# A helical minibinder on the strands and loops of a secreted protein

The surface covered by the binder consisted of several strands of the target, a secreted protein, and the loops around them. It offered a mixture of charged, hydroxyl-bearing and aromatic side chains, along with a methionine in one loop. The binder was a 65-residue miniprotein that laid two helices against this site. Nothing was measured at the bench: every structure and outcome here is a computational prediction.

Target sequence: MRKLLKGLLFAFVSQGALAASNATYLSCPGVDKRADDLVVVLDQQAGTASLQSGKSGEGLNFVSPASFGPKEVMWRYQSDRYPRKFSVDRVSLVLKVETTSTMTDKVYVESSTCTIVKPPSGAKF

Starting binder: SEAEEIVDEIIFLVERFFDDQENAVERSGLSEREKRRLKRILDRIYRIYQRILLRLRRRVRRAAQ

Computed backbone of the complex, before any changes:
Amino acid sequence: MRKLLKGLLFAFVSQGALAASNATYLSCPGVDKRADDLVVVLDQQAGTASLQSGKSGEGLNFVSPASFGPKEVMWRYQSDRYPRKFSVDRVSLVLKVETTSTMTDKVYVESSTCTIVKPPSGAKF
Amino acid sequence: SEAEEIVDEIIFLVERFFDDQENAVERSGLSEREKRRLKRILDRIYRIYQRILLRLRRRVRRAAQ
Repeated sequence: MRKLLKGLLFAFVSQGALAASNATYLSCPGVDKRADDLVVVLDQQAGTASLQSGKSGEGLNFVSPASFGPKEVMWRYQSDRYPRKFSVDRVSLVLKVETTSTMTDKVYVESSTCTIVKPPSGAKF
Repeated sequence: SEAEEIVDEIIFLVERFFDDQENAVERSGLSEREKRRLKRILDRIYRIYQRILLRLRRRVRRAAQ
């Protein structure tokens, strides 16, 4: 009975990595034309959603807890100036981004039909 | 009106710009004290823009009545 280290600690870390490997990667180029490389990663096992773009700042490069409902996955970007709500429809793969102006209370809605893509296997960023 | 939409677009872009700048400060290699100082300066500048933009917005909305 060797207490292996592939043991609890490494297994726990491996569990986190396996949860990420179950993630769904969506290419969503139409939400922000300055970030046509936007990828959304939905990780139901971890309960998170993340956005990644090499062409945008932090507002499209973050990780958030997400609600995985039967029809859609929803999450938020918390900001005192530029709060956003996101949803992905599980059937249509439409990503909607609602951004609220905190000065005017006007809501800006942008959407993109996403496609499921392979994880970037060599990506370091 | 067109003028009202332009002003609201400018406001939205200004809000995004300051959020991006605060995030860039947070990502920087500066000390925590320097980050807090820069964020306070950015917030001060943002509030000046906010006052100006909201006043402009009210003027444009009245003119469109």

Each variant carried one or more swaps in the binder and was compared with the parent, meaning the best design up to that point.

## The Arg81 and Tyr82 loop and the binder's periphery

The first variant was F18W+R27Y+Y46K. In the starting binder, Phe18 on helix 1 grazed the target's Arg81, Arg27 had no regular partner, and Tyr46 on helix 2 lay against the target's Arg81 and Met103. The combination was predicted to be tolerated, with no clear gain, and the parent was retained. Trp18 made no lasting contact, Tyr27 brushed target Glu58, and Lys46 put a positive charge near target Arg81, which lost its salt bridge to binder Asp43. These apparent liabilities were either minor or offset within the set.

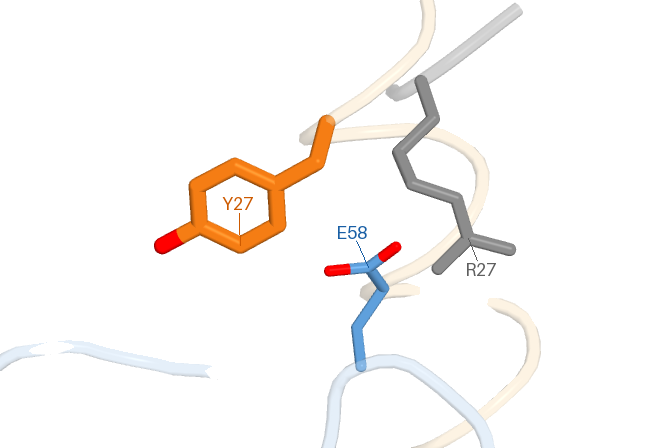
R27Y beside target Glu58, with the old side chain in gray, the new one in orange and target residues in blue. In every panel, a dashed line is a polar contact in that particular model; the discussion ignores those that don't recur across predictions.

D19E lengthened an acidic side chain on helix 1 that rested on the target's Tyr82. Affinity was expected to stay about the same, so the swap was not kept. Glu19 still packed there and formed a salt bridge with target Arg84. However, binder Phe12 lost its packing on target Tyr82 and Thr99, and binder Glu15 lost a hydrogen bond to target Thr102. The gains and losses may have cancelled.

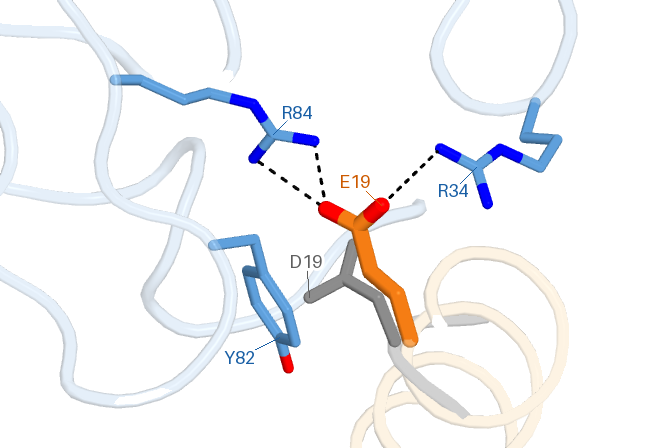
D19E with target Arg34, Tyr82 and Arg84, the old binder overlaid on the new pose.

V60A shortened a residue near the end of helix 2 that had no regular contact with the target. It was predicted to be advantageous, and this variant became the parent. Ala60 made no such contact either, so the interface offered no explanation. Alanine suits a helix better than β-branched valine does, which may have steadied the binder.

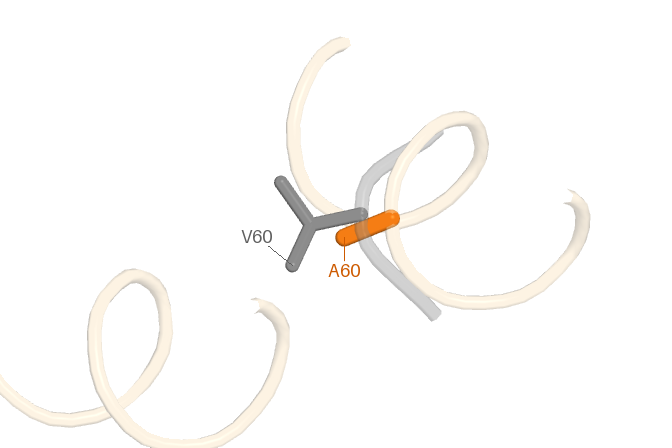
V60A, with no target residue near enough to be drawn.

In E9Y+N23I+Y46V, the outgoing Glu9 had skimmed the target's Tyr108, Asn23 had hydrogen-bonded to its Tyr77 in the new parent, and Tyr46 had spanned its Arg81 and Met103. These swaps were expected to reduce affinity and were dropped. Tyr9 packed on target Tyr108, Ile23 traded the hydrogen bond for packing on target Gly59, and Val46 reached only Arg81. The missing hydrogen bond or the added β-branched residues in the helices could have been responsible. Loss of the Met103 contact was a weaker explanation, since the tolerated variant with Lys46 had also lacked it.

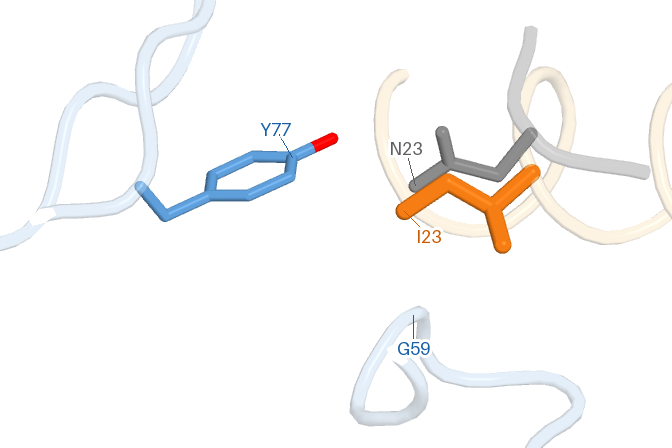
N23I with target Gly59 and Tyr77.

## Helix 1 from Tyr108 to Glu58

F12L+E22D+Y49L replaced Phe12, which lay across the target's Tyr82, Thr99 and Tyr108; Glu22, which formed a salt bridge with its Arg81; and Tyr49, which made no regular contact. The set was expected to enhance affinity, and all three swaps were carried forward in a new parent. Leu12 packed only on target Tyr108, Asp22 preserved the salt bridge, and Leu49 remained out of contact. Binder Leu53 gained packing on target Met103, while binder Asp20 lost a salt bridge to target Arg34. Smaller side chains may have let the helices settle more comfortably, but no single swap could be credited.

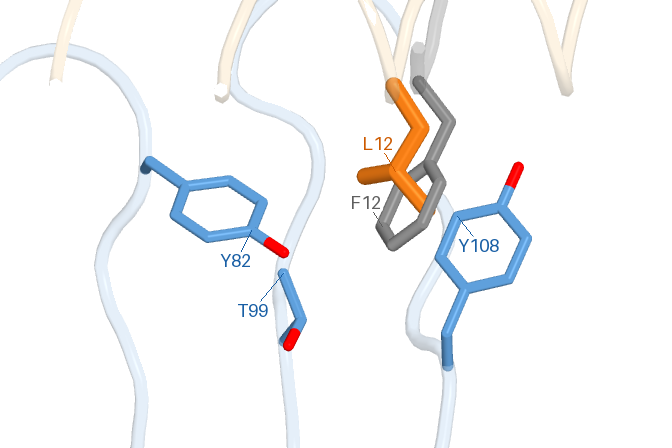
F12L with target Tyr82, Thr99 and Tyr108.

L13A+F18L+D43Y altered Leu13, which brushed the target's Arg34, and both Phe18 and Asp43, which met its Arg81 through packing and a salt bridge, respectively. The prediction was that the changes would be tolerated without benefit, and the parent stood. Ala13 lost touch with the target, while Leu18 and Tyr43 only grazed Arg81. Binder Tyr46 gained a hydrogen bond to target Thr102, and binder Arg16 lost a salt bridge to target Asp32. As in the first variant, the salt bridge from Asp43 seemed dispensable.

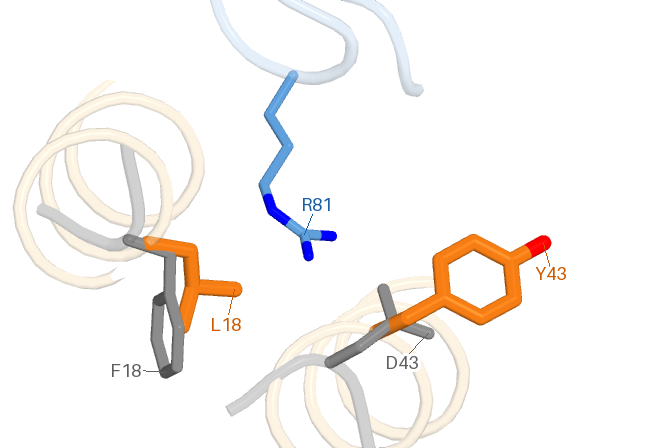
F18L and D43Y around target Arg81.

R27N removed an arginine that, in this parent, leaned on the target's Glu58. No real change in affinity was expected, and Arg27 stayed. The shorter, neutral Asn27 barely reached Glu58, suggesting that this contact at the edge of the site contributed little.

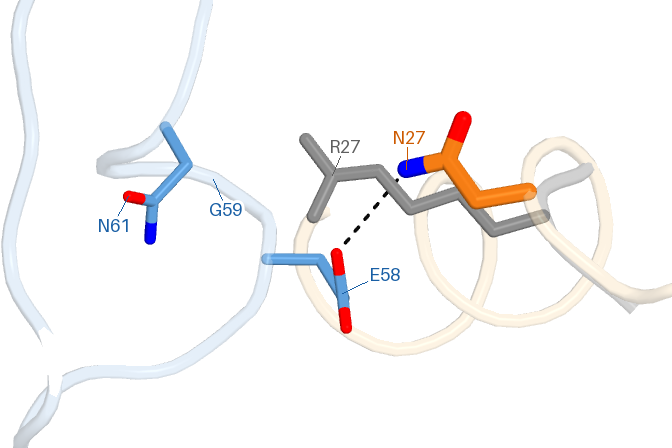
R27N with target Glu58, Gly59 and Asn61.

F18E put an acid in place of the ring that packed on the target's Arg81. This swap was predicted to be damaging and was discarded. Glu18 lay against Arg81 without forming a salt bridge. Binder Asp19 formed one instead, and both it and binder Asn23 lost their contacts with target Tyr77. Since tryptophan and leucine at position 18 had appeared in tolerated variants, the likelier problem was the charge: another carboxylate among binder Glu15, Asp19 and Asp22 may have unsettled their arrangement.

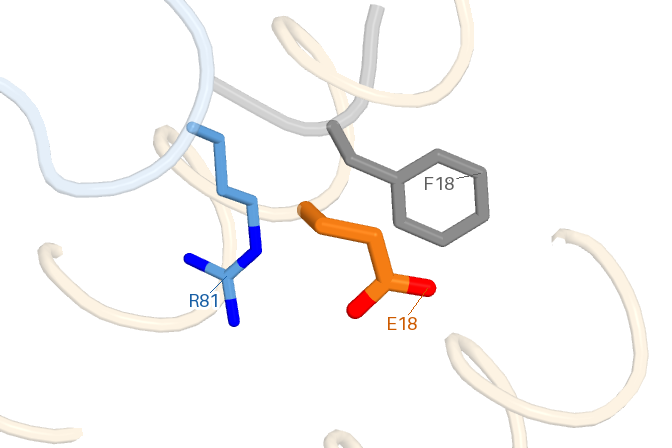
F18E beside target Arg81.

## The Ser101 to Lys106 segment and the adjoining strands

E15G stripped the side chain from binder Glu15 on helix 1. That residue had hydrogen-bonded to the side chains of the target's Ser101 and Thr102 and to the backbone of Thr102 and Met103, while packing on Ser101 and Met103. The swap was expected to reduce affinity sharply and was not adopted. Gly15 only skimmed target Arg81 and Tyr82, and binder Ile11, Asn23 and Arg27 also lost contacts. A carboxylate can accept hydrogen bonds from hydroxyls and backbone amides at once, so Glu15 probably anchored the helix to this loop. Glycine may also have weakened the helix itself.

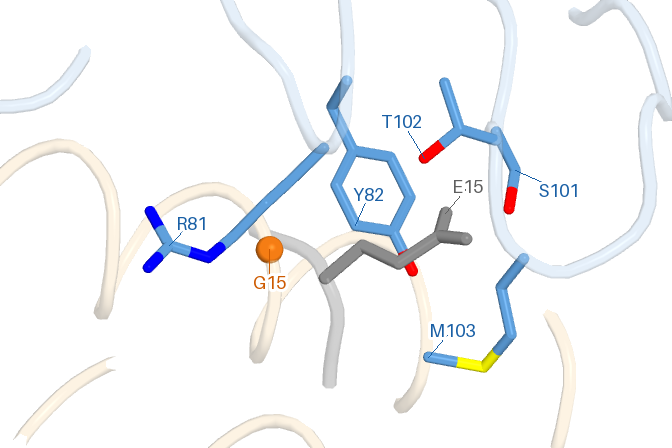
E15G with target Arg81, Tyr82, Ser101, Thr102 and Met103.

L12F+L13M+E15T changed Leu12, which packed on the target's Tyr108, Leu13, which lay just within reach of its Arg34, and Glu15, with its hydrogen bonds to the loop. Predicted to be severely damaging, the variant was set aside. No reliable bound arrangement emerged, so new contacts could not be assigned. Phe12 had been compatible with the starting complex, which pointed suspicion at Thr15, a short, neutral side chain unlikely to reproduce the glutamate's bonds.

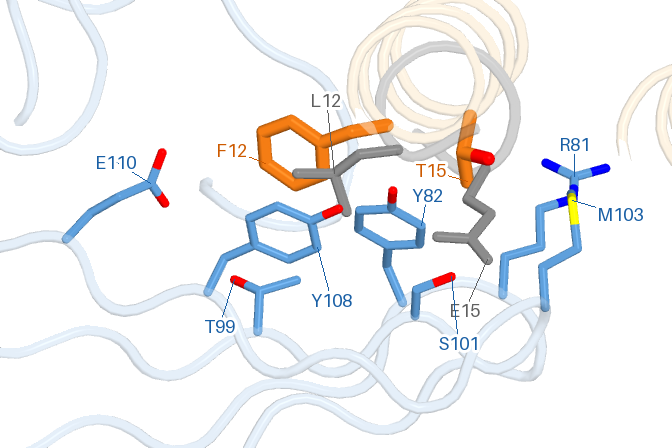
E15T and L12F near target Tyr82, Thr99, Ser101, Met103 and Tyr108.

I11A trimmed a helix 1 side chain that packed on the target's Met103 and Thr104. The smaller residue was predicted to be tolerated, though it did not displace the parent. Ala11 retained contact with Met103 alone. Binder Val14 gained packing on that methionine as binder Leu54 lost it, and binder Tyr46 gained a hydrogen bond to target Thr102. Neighboring residues apparently made up for the missing bulk.

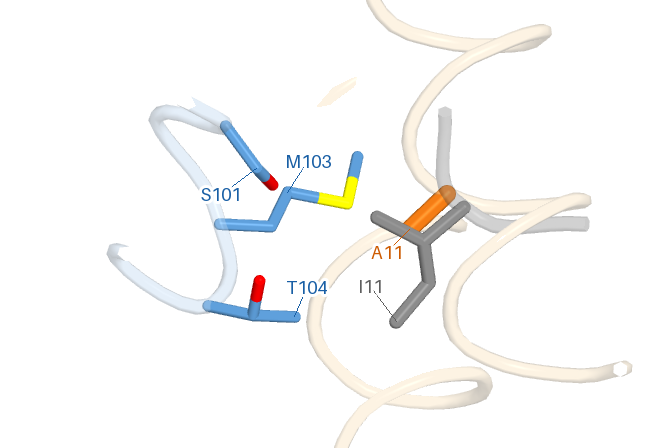
I11A with target Ser101, Met103 and Thr104.

D8E extended the helix 1 acid that formed a salt bridge with the target's Lys106. Its predicted effect was neutral, and Asp8 remained. Glu8 kept the salt bridge and added packing on the lysine, whose long, flexible side chain could probably accommodate either acid.

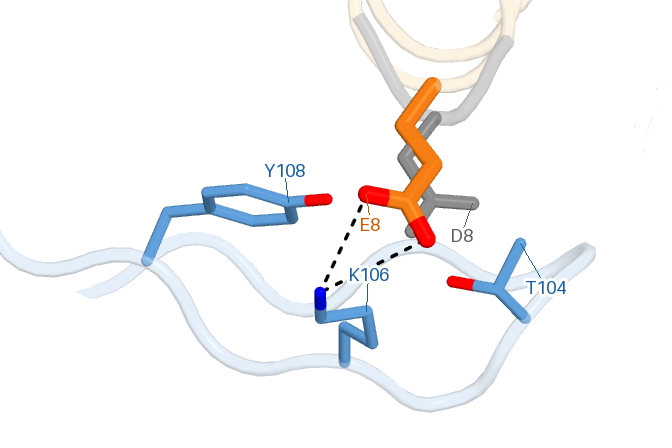
D8E with target Thr104, Lys106 and Tyr108.

D8S+L12Y+A24P replaced Asp8, the partner of the target's Lys106; Leu12, the partner of its Tyr108; and Ala24, which had no regular contact. A large drop in affinity was expected, and none of the swaps was kept. The model gave no trustworthy placement for this binder. Proline lacks the amide hydrogen a helix needs and may have disrupted helix 1, although the lost charge at position 8 or the tyrosine at position 12 could also have contributed.

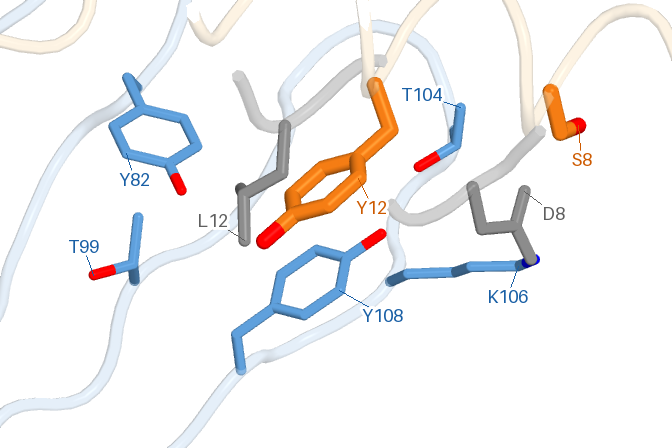
L12Y and D8S with target Tyr82, Thr99, Thr104, Lys106 and Tyr108.

L12M+E15M+R27E changed the residues that met the target's Tyr108, its Ser101 to Met103 loop and its Glu58, respectively. This combination was predicted to be highly damaging and was rejected. Met12 packed on target Thr99 and Tyr108, and Glu27 brought a like charge close to target Glu58. Met15 packed on target Arg81, Tyr82, Ser101 and Met103 but made none of the glutamate's hydrogen bonds. Nonpolar contact seemed a poor substitute for them, though repulsion at position 27 may have added to the loss.

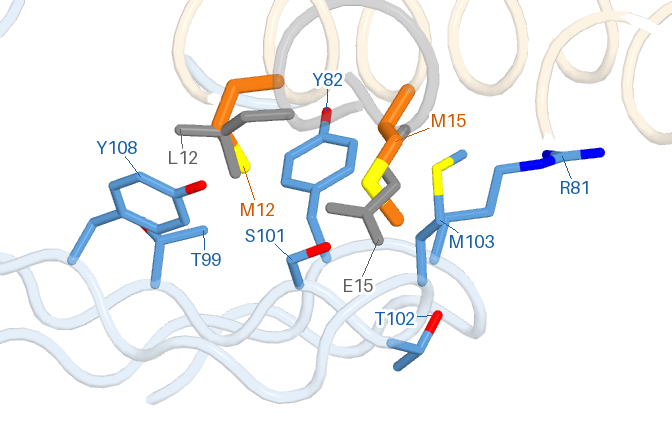
E15M and L12M with target Arg81, Tyr82, Thr99, Ser101, Met103 and Tyr108.

E15L+L42Y+Q50M paired a swap of the loop-bound Glu15 with two on helix 2, where Leu42 grazed the target's Arg81 and Gln50 packed on its Met103. The variant was expected to reduce affinity, and the parent held. Tyr42 and Met50 kept the contacts of their predecessors. Leu15 packed on target Tyr82 and Ser101 without hydrogen bonding, and binder Ile11 moved from target Met103 and Thr104 to Tyr108. The lost hydrogen bonds were again the likely cause. New contacts, including a salt bridge from binder Glu9 to target Lys33, may explain why the penalty was milder than in the earlier variants lacking Glu15.

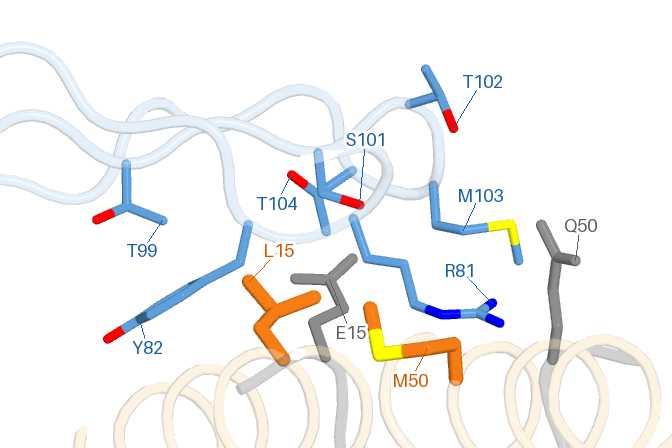
E15L and Q50M with target Tyr82, Ser101, Thr102, Met103 and Thr104.

E15R, on its own, reversed the charge of the residue bonded to the target's Ser101, Thr102 and Met103. The prediction was for a strongly damaging effect, so Glu15 was retained. No dependable complex was modelled. Arginine donates hydrogen bonds where the loop's backbone amides would need an acceptor, and its charge may have been unwelcome near target Arg81.

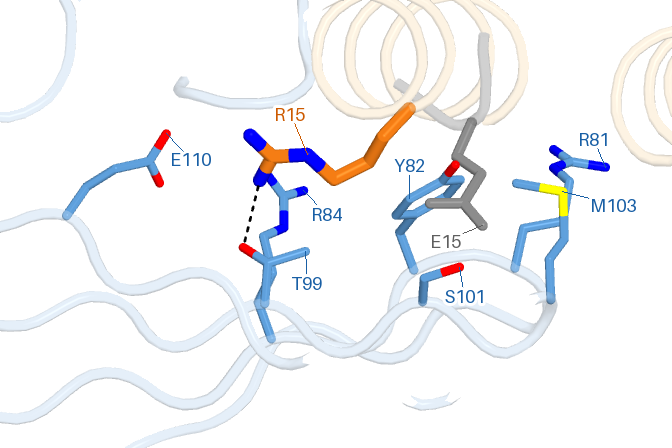
E15R near target Arg81, Tyr82, Arg84, Ser101 and Met103.

## Arg81 and helix 2

D22E+I45L+A60V restored the starting residues at positions 22 and 60 and changed Ile45 on helix 2. Of the outgoing residues, only Asp22 regularly touched the target, through its salt bridge to Arg81. The set was predicted to be damaging and was not carried forward. Glu22 kept the salt bridge, while Leu45 and Val60 stayed clear of the target. Target Arg81 gained binder Asp19 as a partner and lost binder Asp43. These contacts explained little, but the result agreed with the earlier advantage of alanine over valine at position 60.

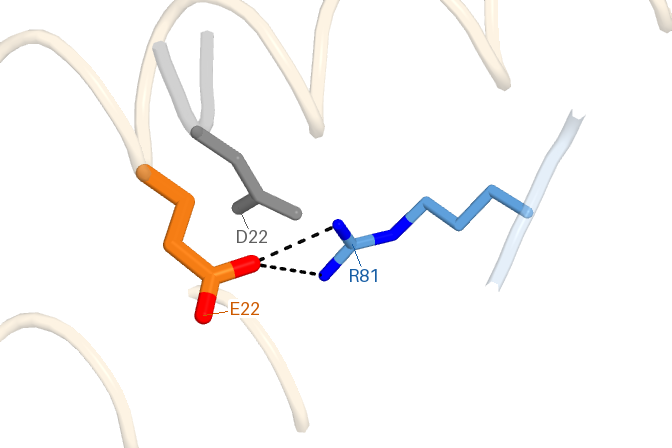
D22E beside target Arg81.

## The resulting complex

The best design carried F12L+E22D+Y49L+V60A. It was expected to have much higher affinity than the starting binder, and its interface was modelled with confidence.

Final binder: SEAEEIVDEIILLVERFFDDQDNAVERSGLSEREKRRLKRILDRIYRILQRILLRLRRRARRAAQ

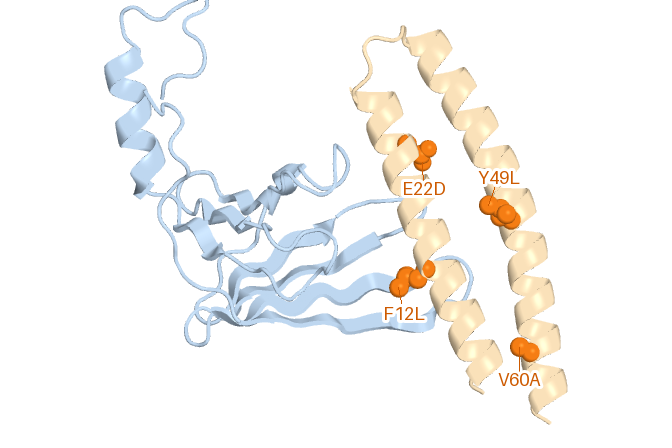
The final complex, with the target in pale blue, the binder in pale orange and the side chains that differ from the start as orange spheres.

## What the target wants from a binder

Above all, the predictions favored glutamate at binder position 15, hydrogen-bonded to the target's Ser101 to Met103 loop. Every variant that replaced it fared worse, whether the substitute was small, hydrophobic or basic. Beside this anchor, target Met103 and Thr104 were covered by binder Ile11, Tyr46, Gln50, Leu53, Leu54 and Arg57, a largely nonpolar patch that tolerated alanine at position 11.

Elsewhere, the favored design placed an acid of either length at position 8 for target Lys106, leucine at 12 for target Tyr108 and aspartate at 22 for target Arg81, although Leu12 and Asp22 were only introduced as part of a set. Binder Arg16 paired with target Asp32, and binder Asp19 and Asn23 hydrogen-bonded to target Tyr77. Position 18 was best left uncharged and hydrophobic, while positions 27 and 43 appeared more forgiving. Away from the interface, alanine was preferred to valine at position 60.

The predictions argued against giving up the hydrogen bonds at position 15 for packing, against an acid at position 18 and, less directly, against proline within helix 1.